# A nanobody against taurine--pyruvate aminotransferase

The target is bacterial taurine--pyruvate aminotransferase: MACAVALANIQIIQSQNLVGHVHDDVGPYLAEAYALLGEHPLVGAAETCGLMGALLLVQDKAKLTPFDAAVGIGMVCRGHCFANGLIMRAVGNRMIIAPPLVITRRQIDEMVALIRRCLDLTLADVRRNGWDR

The starting nanobody, numbered sequentially along the chain, is: QVQLQESGGGLVQAGGSLRLSCAASGNTSSINVMGWYRQAPGKEREFVAGINRGRLTEYADSVKGRFTISRDNAKNTVYLQMNSLKPEDTAVYYCAVRVASGRVVYYPSAYWGQGTQVTVSS

A model of the two together, with the target as the first chain:
Amino acid sequence: MACAVALANIQIIQSQNLVGHVHDDVGPYLAEAYALLGEHPLVGAAETCGLMGALLLVQDKAKLTPFDAAVGIGMVCRGHCFANGLIMRAVGNRMIIAPPLVITRRQIDEMVALIRRCLDLTLADVRRNGWDR
Amino acid sequence: QVQLQESGGGLVQAGGSLRLSCAASGNTSSINVMGWYRQAPGKEREFVAGINRGRLTEYADSVKGRFTISRDNAKNTVYLQMNSLKPEDTAVYYCAVRVASGRVVYYPSAYWGQGTQVTVSS
Repeated sequence: MACAVALANIQIIQSQNLVGHVHDDVGPYLAEAYALLGEHPLVGAAETCGLMGALLLVQDKAKLTPFDAAVGIGMVCRGHCFANGLIMRAVGNRMIIAPPLVITRRQIDEMVALIRRCLDLTLADVRRNGWDR
Repeated sequence: QVQLQESGGGLVQAGGSLRLSCAASGNTSSINVMGWYRQAPGKEREFVAGINRGRLTEYADSVKGRFTISRDNAKNTVYLQMNSLKPEDTAVYYCAVRVASGRVVYYPSAYWGQGTQVTVSS
């Protein structure tokens, strides 16, 4: 059973040229979208590899000052993401999102809009609780 | 190195319009985000608008619906159309560009222009 499912997945990847789709189209598109997300006040750095994206959340962008670990800023942001239908992994002060290989440019636009909304909600929490001092 | 040349600032009455331009030259192949920041006297520099190579845009809340950013990738030039100007928009406007390096697509550092003054009189 498991081997047959794995072979079917490999065949789909090859027949739909998903490596080319990611490498030549949606990967570069995601990278450019993440670069623009970097202008958000909470973002201190952005990295992408293929369709994996990571945003480092910082207290102070100029100095790259981290939030106190007790704040749990990644988990605060993850809570907003889940409430808005965005699956996100928090690793310390980073938020990590890996959309499916079949994602389209339009779906990337929608995902990025959700990310920015969640960052806005997280920033509101930061300001209300005084975590940006 | 990237060199930035800004133009289009000036004095305008409230409700008026201005269009800022910024042309990038030098090592421009790695530019991924171009944008505008502004700094009023006694205030910190603040983000106004940004645009990536694919022409996705981001705006500060204070300018949404009034300002439009655009870019010409062939000329490495970014524009800011500023409509319905208010005295609160008075500031030095700075062009900024950011470059990508490998997997890192954003760091806070940028190349900056010298700035152009925008003054909105009531």

All structures and binding effects here are model predictions, so experiments might show something different.

## 1. G54M, A100L and P108G

In the nanobody's CDR2, the G54 backbone hydrogen-bonds to target E32. In CDR3, A100 has no lasting contact and P108 rests on target L64. Computed binding goes up sharply, and this mutant becomes the working design. M54 lies against target P28, Y29 and E32, L100 stays free, and G108 only grazes the surface. Burying methionine may help, as may a more flexible CDR3, but their contributions cannot be separated.

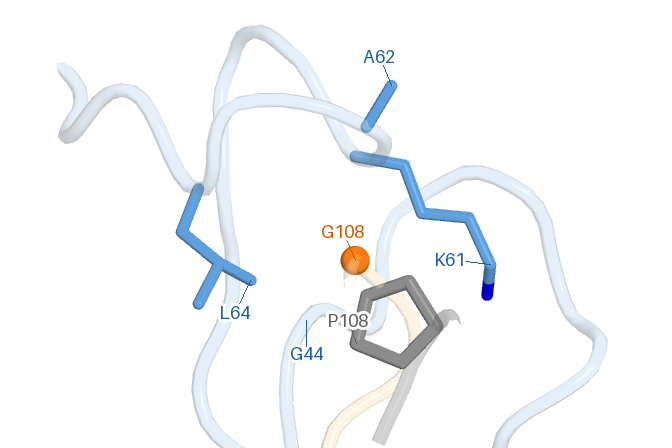
P108G beside target G44, K61, A62 and L64, with the old side chain gray, the new orange and target residues blue. The close-ups each come from a single predicted structure, whose polar contacts are dashed; only those that persist from model to model count as bonds in the text.

## 2. V33I

V33 in CDR1 sits against target A35, L36 and E39. Isoleucine is strongly disfavored by the calculation. It keeps the first two contacts but loses E39, although nanobody N32 gains a hydrogen bond to target E32. The extra methyl group probably fits poorly against this helix.

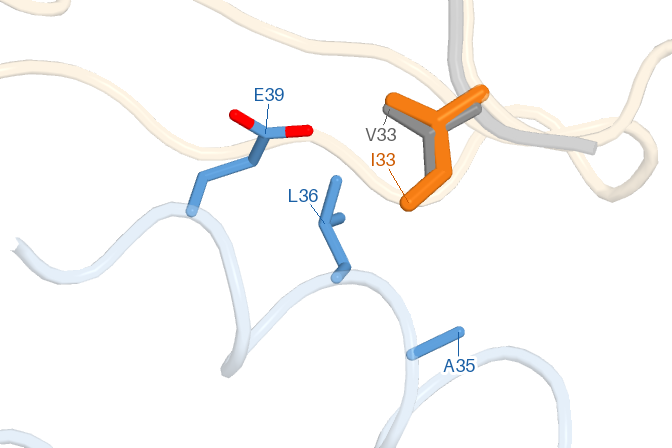
V33I beside target A35, L36 and E39.

## 3. R98W

R98 in CDR3 forms a salt bridge with target E39. With tryptophan, computed binding goes down steeply. The mutant cannot be placed reliably, but exchanging a complementary charge for a bulky neutral ring is a plausible cause.

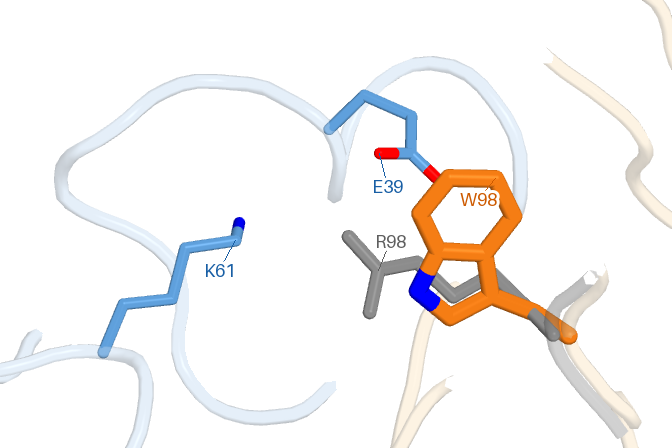
R98W overlaid on the working design's pose, near target E39 and K61.

## 4. N52V

N52 in CDR2 touches target E32 and hydrogen-bonds to its backbone. The mutation is computed to be favorable and is kept. Valine gives up that bond but contacts both E32 and L36, while the nanobody's M54 backbone gains a hydrogen bond to E32. A small nonpolar group seems to suit the neighboring target leucine.

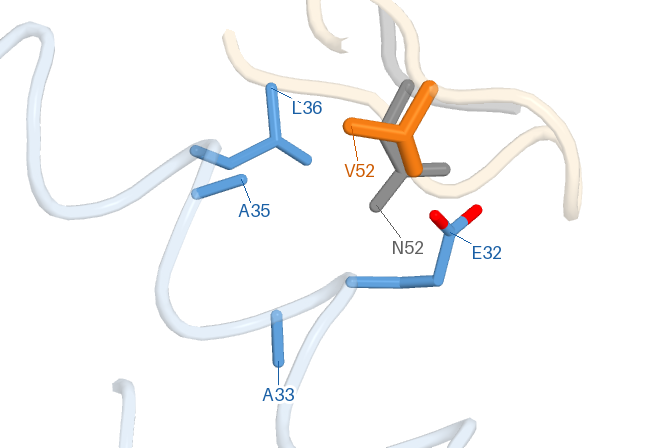
N52V beside target E32, A33, A35 and L36.

## 5. M54H, L56E and R103M

Together, nanobody M54 and L56 cover target P28, Y29, E32 and A33, while R103 pairs with target E47 and touches C49. The calculation strongly disfavors this mutant and yields no dependable pose. It removes a salt bridge and may put a carboxylate beside target E32, either of which could be costly.

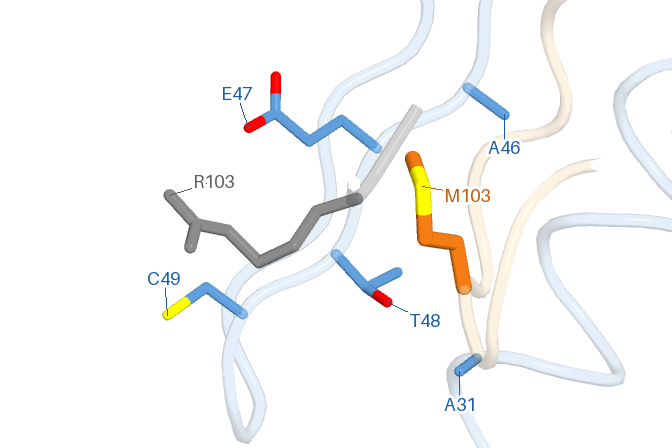
R103M overlaid on the working design's pose, near target A31, A46, E47, T48 and C49.

## 6. G50S, I51L and L56F

In CDR2, G50 and I51 just brush target L36, and L56 lies on target Y29, E32 and A33. Computed binding goes down markedly. Larger side chains at 50 and 56 might crowd the loop, but the pose is too uncertain for contacts to explain the result.

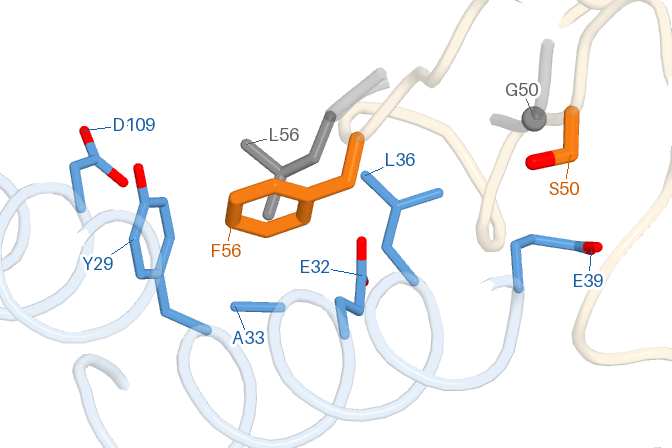
L56F and G50S with target Y29, E32, A33, L36, E39 and D109.

## 7. N32S

N32 in CDR1 makes only glancing contact with target E32 and A35. Serine is favored by the calculation and joins the working design. It merely skims A35, so the contacts offer no clear reason for the gain.

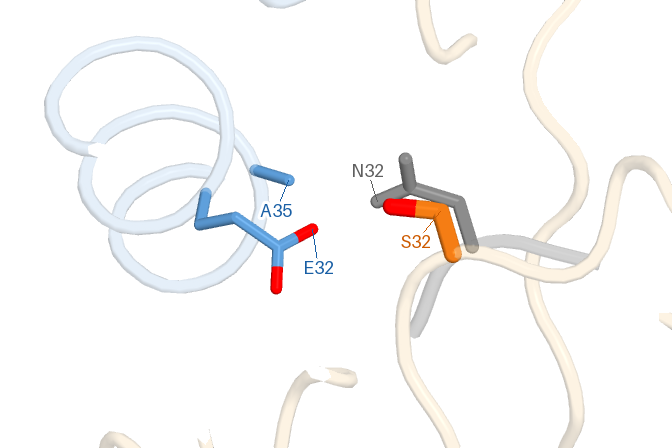
N32S beside target E32 and A35.

## 8. G108Y

Nanobody G108 lightly touches target G44, K61, A62 and L64. Tyrosine is computed to be highly unfavorable, and no trustworthy pose emerges. Both proline and glycine allow a defined complex, which suggests too little room for a large aromatic ring.

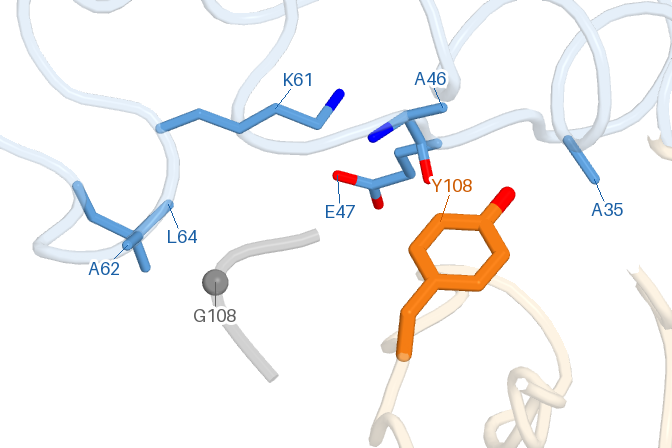
G108Y overlaid on the working design's pose, near target A35, A46, E47, K61, A62 and L64.

## 9. L56V, V104Y and Y107N

Nanobody L56 covers target Y29, E32 and A33, and V104 touches target E47. Y107 by now occupies much of the site that Y106 held at the start, contacting target A35, G38, E39, V43 through A46, and K61. Computed binding goes far down. V56 loses E32, Y104 shifts to target A45, and N107 makes no stable contact. Losing the ring is the likeliest cause, though it is not isolated here.

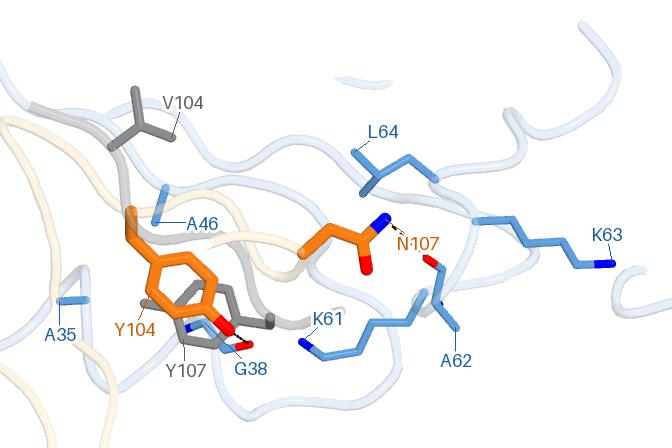
Y107N and V104Y near target A35, G38, A46 and K61 through L64, with the earlier nanobody overlaid on the new pose.

## 10. S32R

Nanobody S32 scarcely reaches target A35. Arginine leaves computed binding essentially unchanged, so serine stays. R32 does form a salt bridge with target E32, but the cost of desolvating and ordering it may cancel the benefit.

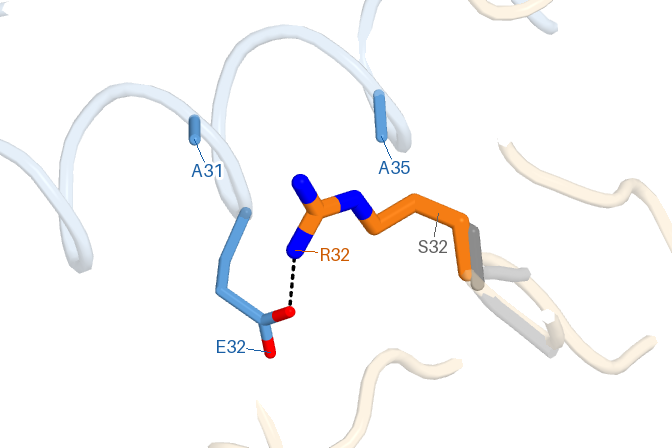
S32R beside target A31, E32 and A35.

## 11. Y106F

Y106 in CDR3 rests on target A45. The mutation is computed to be roughly neutral and is not adopted. Phenylalanine makes the same contact, suggesting that the hydroxyl contributes little in the working design.

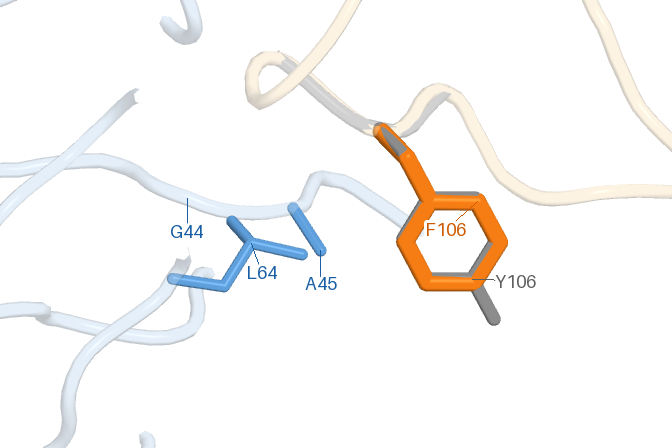
Y106F beside target G44, A45 and L64.

## 12. V33I, V52N and E58M

Nanobody V33 and V52 line the target helix between E32 and E39, while E58 touches target L36 and pairs with R116. The combination is heavily disfavored by the calculation. I33 keeps valine's contacts, N52 regains its bond to the target backbone, and M58 trades the salt bridge for wider contact reaching target E39 and H40. Earlier single mutations favor valine at both 33 and 52, so those changes could account for the loss.

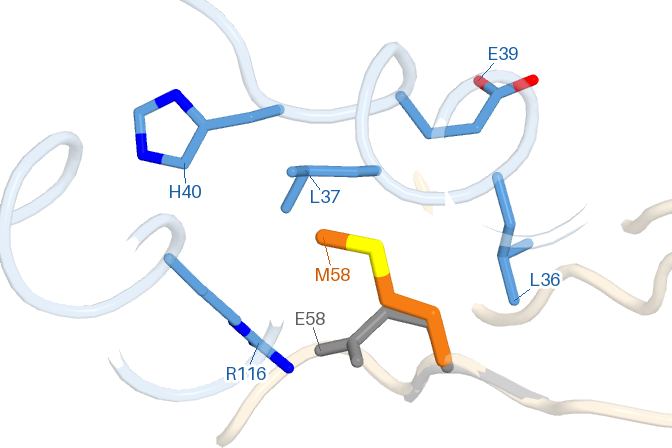
E58M beside target L36, L37, E39, H40 and R116.

## 13. V105D

V105 in CDR3 makes a main-chain hydrogen bond with A46 in the target's strand. Aspartate sends computed binding sharply down. The bond disappears, D105 only grazes target G44, and nanobody Y107 loses its hydrogen bond to target A35. Aspartate forms strands poorly and brings negative charge to an acidic surface, and both properties may disturb the pairing.

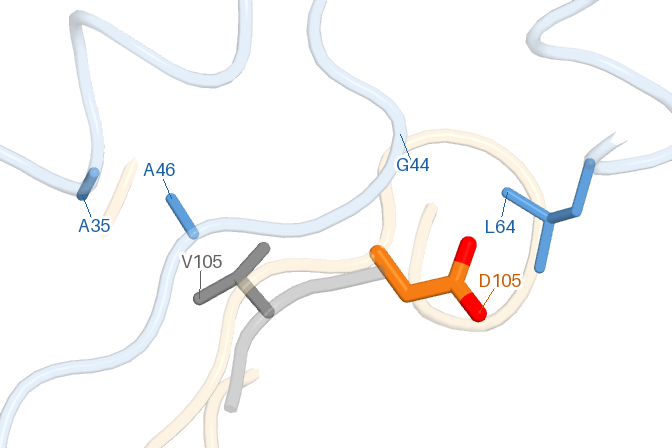
V105D beside target A35, G44, A46 and L64.

## 14. Y107P

Nanobody Y107 lies between the target's helix and strand, its hydroxyl bonded to the A35 backbone and its main chain to G44. Proline is computed to be unfavorable. It retains only a faint contact with G44, probably because it has neither the aromatic ring to fill the site nor a backbone NH to donate.

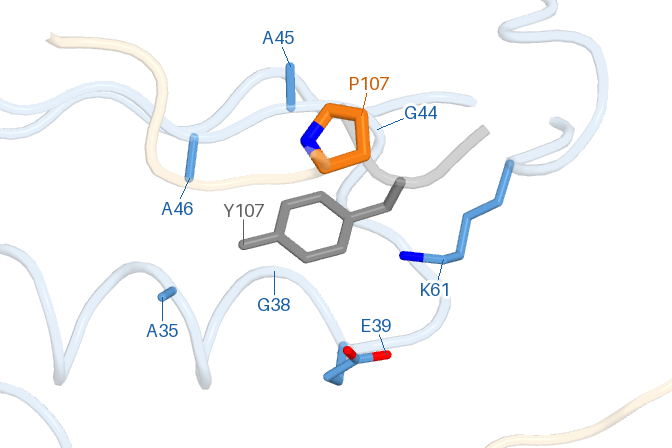
Y107P beside target A35, G38, E39, G44, A45, A46 and K61.

## 15. V52I, L56T and Y107F

Nanobody V52 touches target E32 and L36, L56 covers target Y29, E32 and A33, and Y107 bridges helix and strand. The calculation strongly disfavors the mutant. I52 reaches Y29, T56 exchanges its packing for a hydrogen bond to Y29, and nanobody M54 loses E32. F107 keeps most ring contacts but lacks the bond to target A35. Either a disturbed CDR2 or the missing hydroxyl could be responsible.

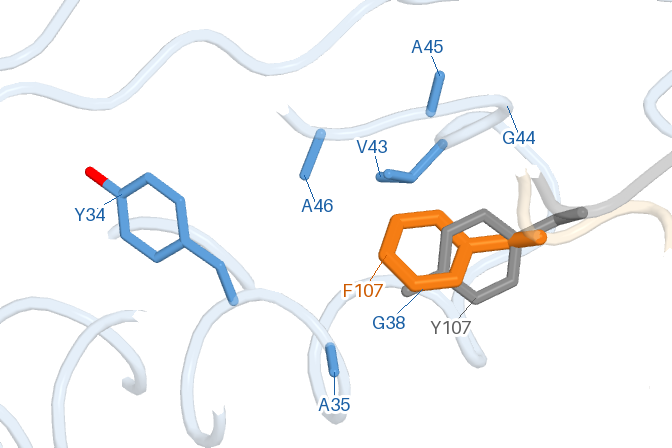
Y107F beside target Y34, A35, G38 and V43 through A46.

## 16. S32N, E58M and V105I

Nanobody S32 skims target A35, E58 contacts target L36 and R116, and V105 pairs with target A46. Computed binding holds about level, and the working design stands. I105 preserves the backbone bond and adds contact with A35. M58 loses the salt bridge to R116, but nanobody D61 forms one, which may compensate. Since S32N reverses a favorable mutation, opposing effects may be hidden here.

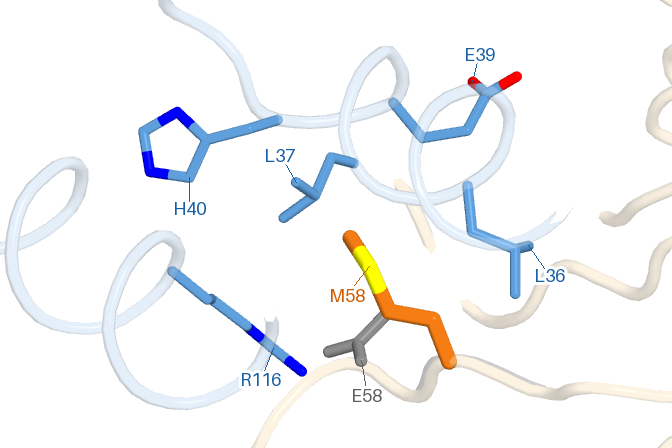
E58M with target L36, L37, E39, H40 and R116.

## What the target wants from a binder

The best design is mutant 7, which carries N32S, N52V, G54M, A100L and P108G and is predicted to bind far better than the start: QVQLQESGGGLVQAGGSLRLSCAASGNTSSISVMGWYRQAPGKEREFVAGIVRMRLTEYADSVKGRFTISRDNAKNTVYLQMNSLKPEDTAVYYCAVRVLSGRVVYYGSAYWGQGTQVTVSS

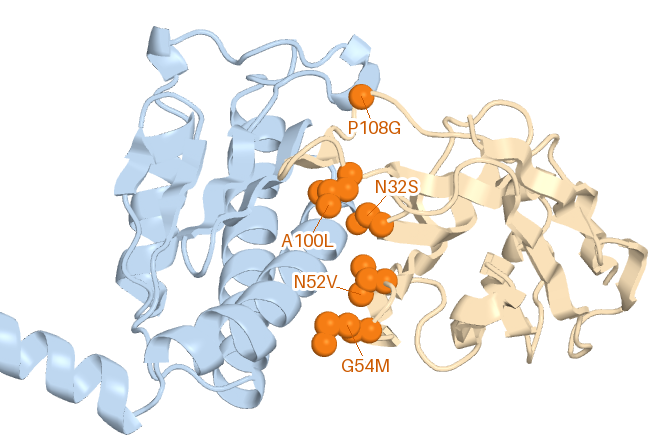
The final complex, with the target pale blue, the nanobody pale orange and side chains that differ from the start as orange spheres.

Along the target helix from Y29 to E39, the predictions favor closely fitted nonpolar side chains: valine at nanobody positions 33 and 52 and, on evidence from combined mutations only, methionine at 54 and leucine at 56. Target E39 is met by nanobody R98, supported by framework Y37 and F47. Along the target strand, the favored CDR3 makes backbone hydrogen bonds through 103, 105 and 107, with R103 facing target E47, a branched nonpolar residue at 105, and tyrosine at 107 reaching across to the helix.

The calculation tolerates serine or arginine at nanobody position 32 and phenylalanine at 106. It argues against extra bulk at 33 or 108, tryptophan in place of the charge at 98, aspartate at 105 and removal of the aromatic ring at 107.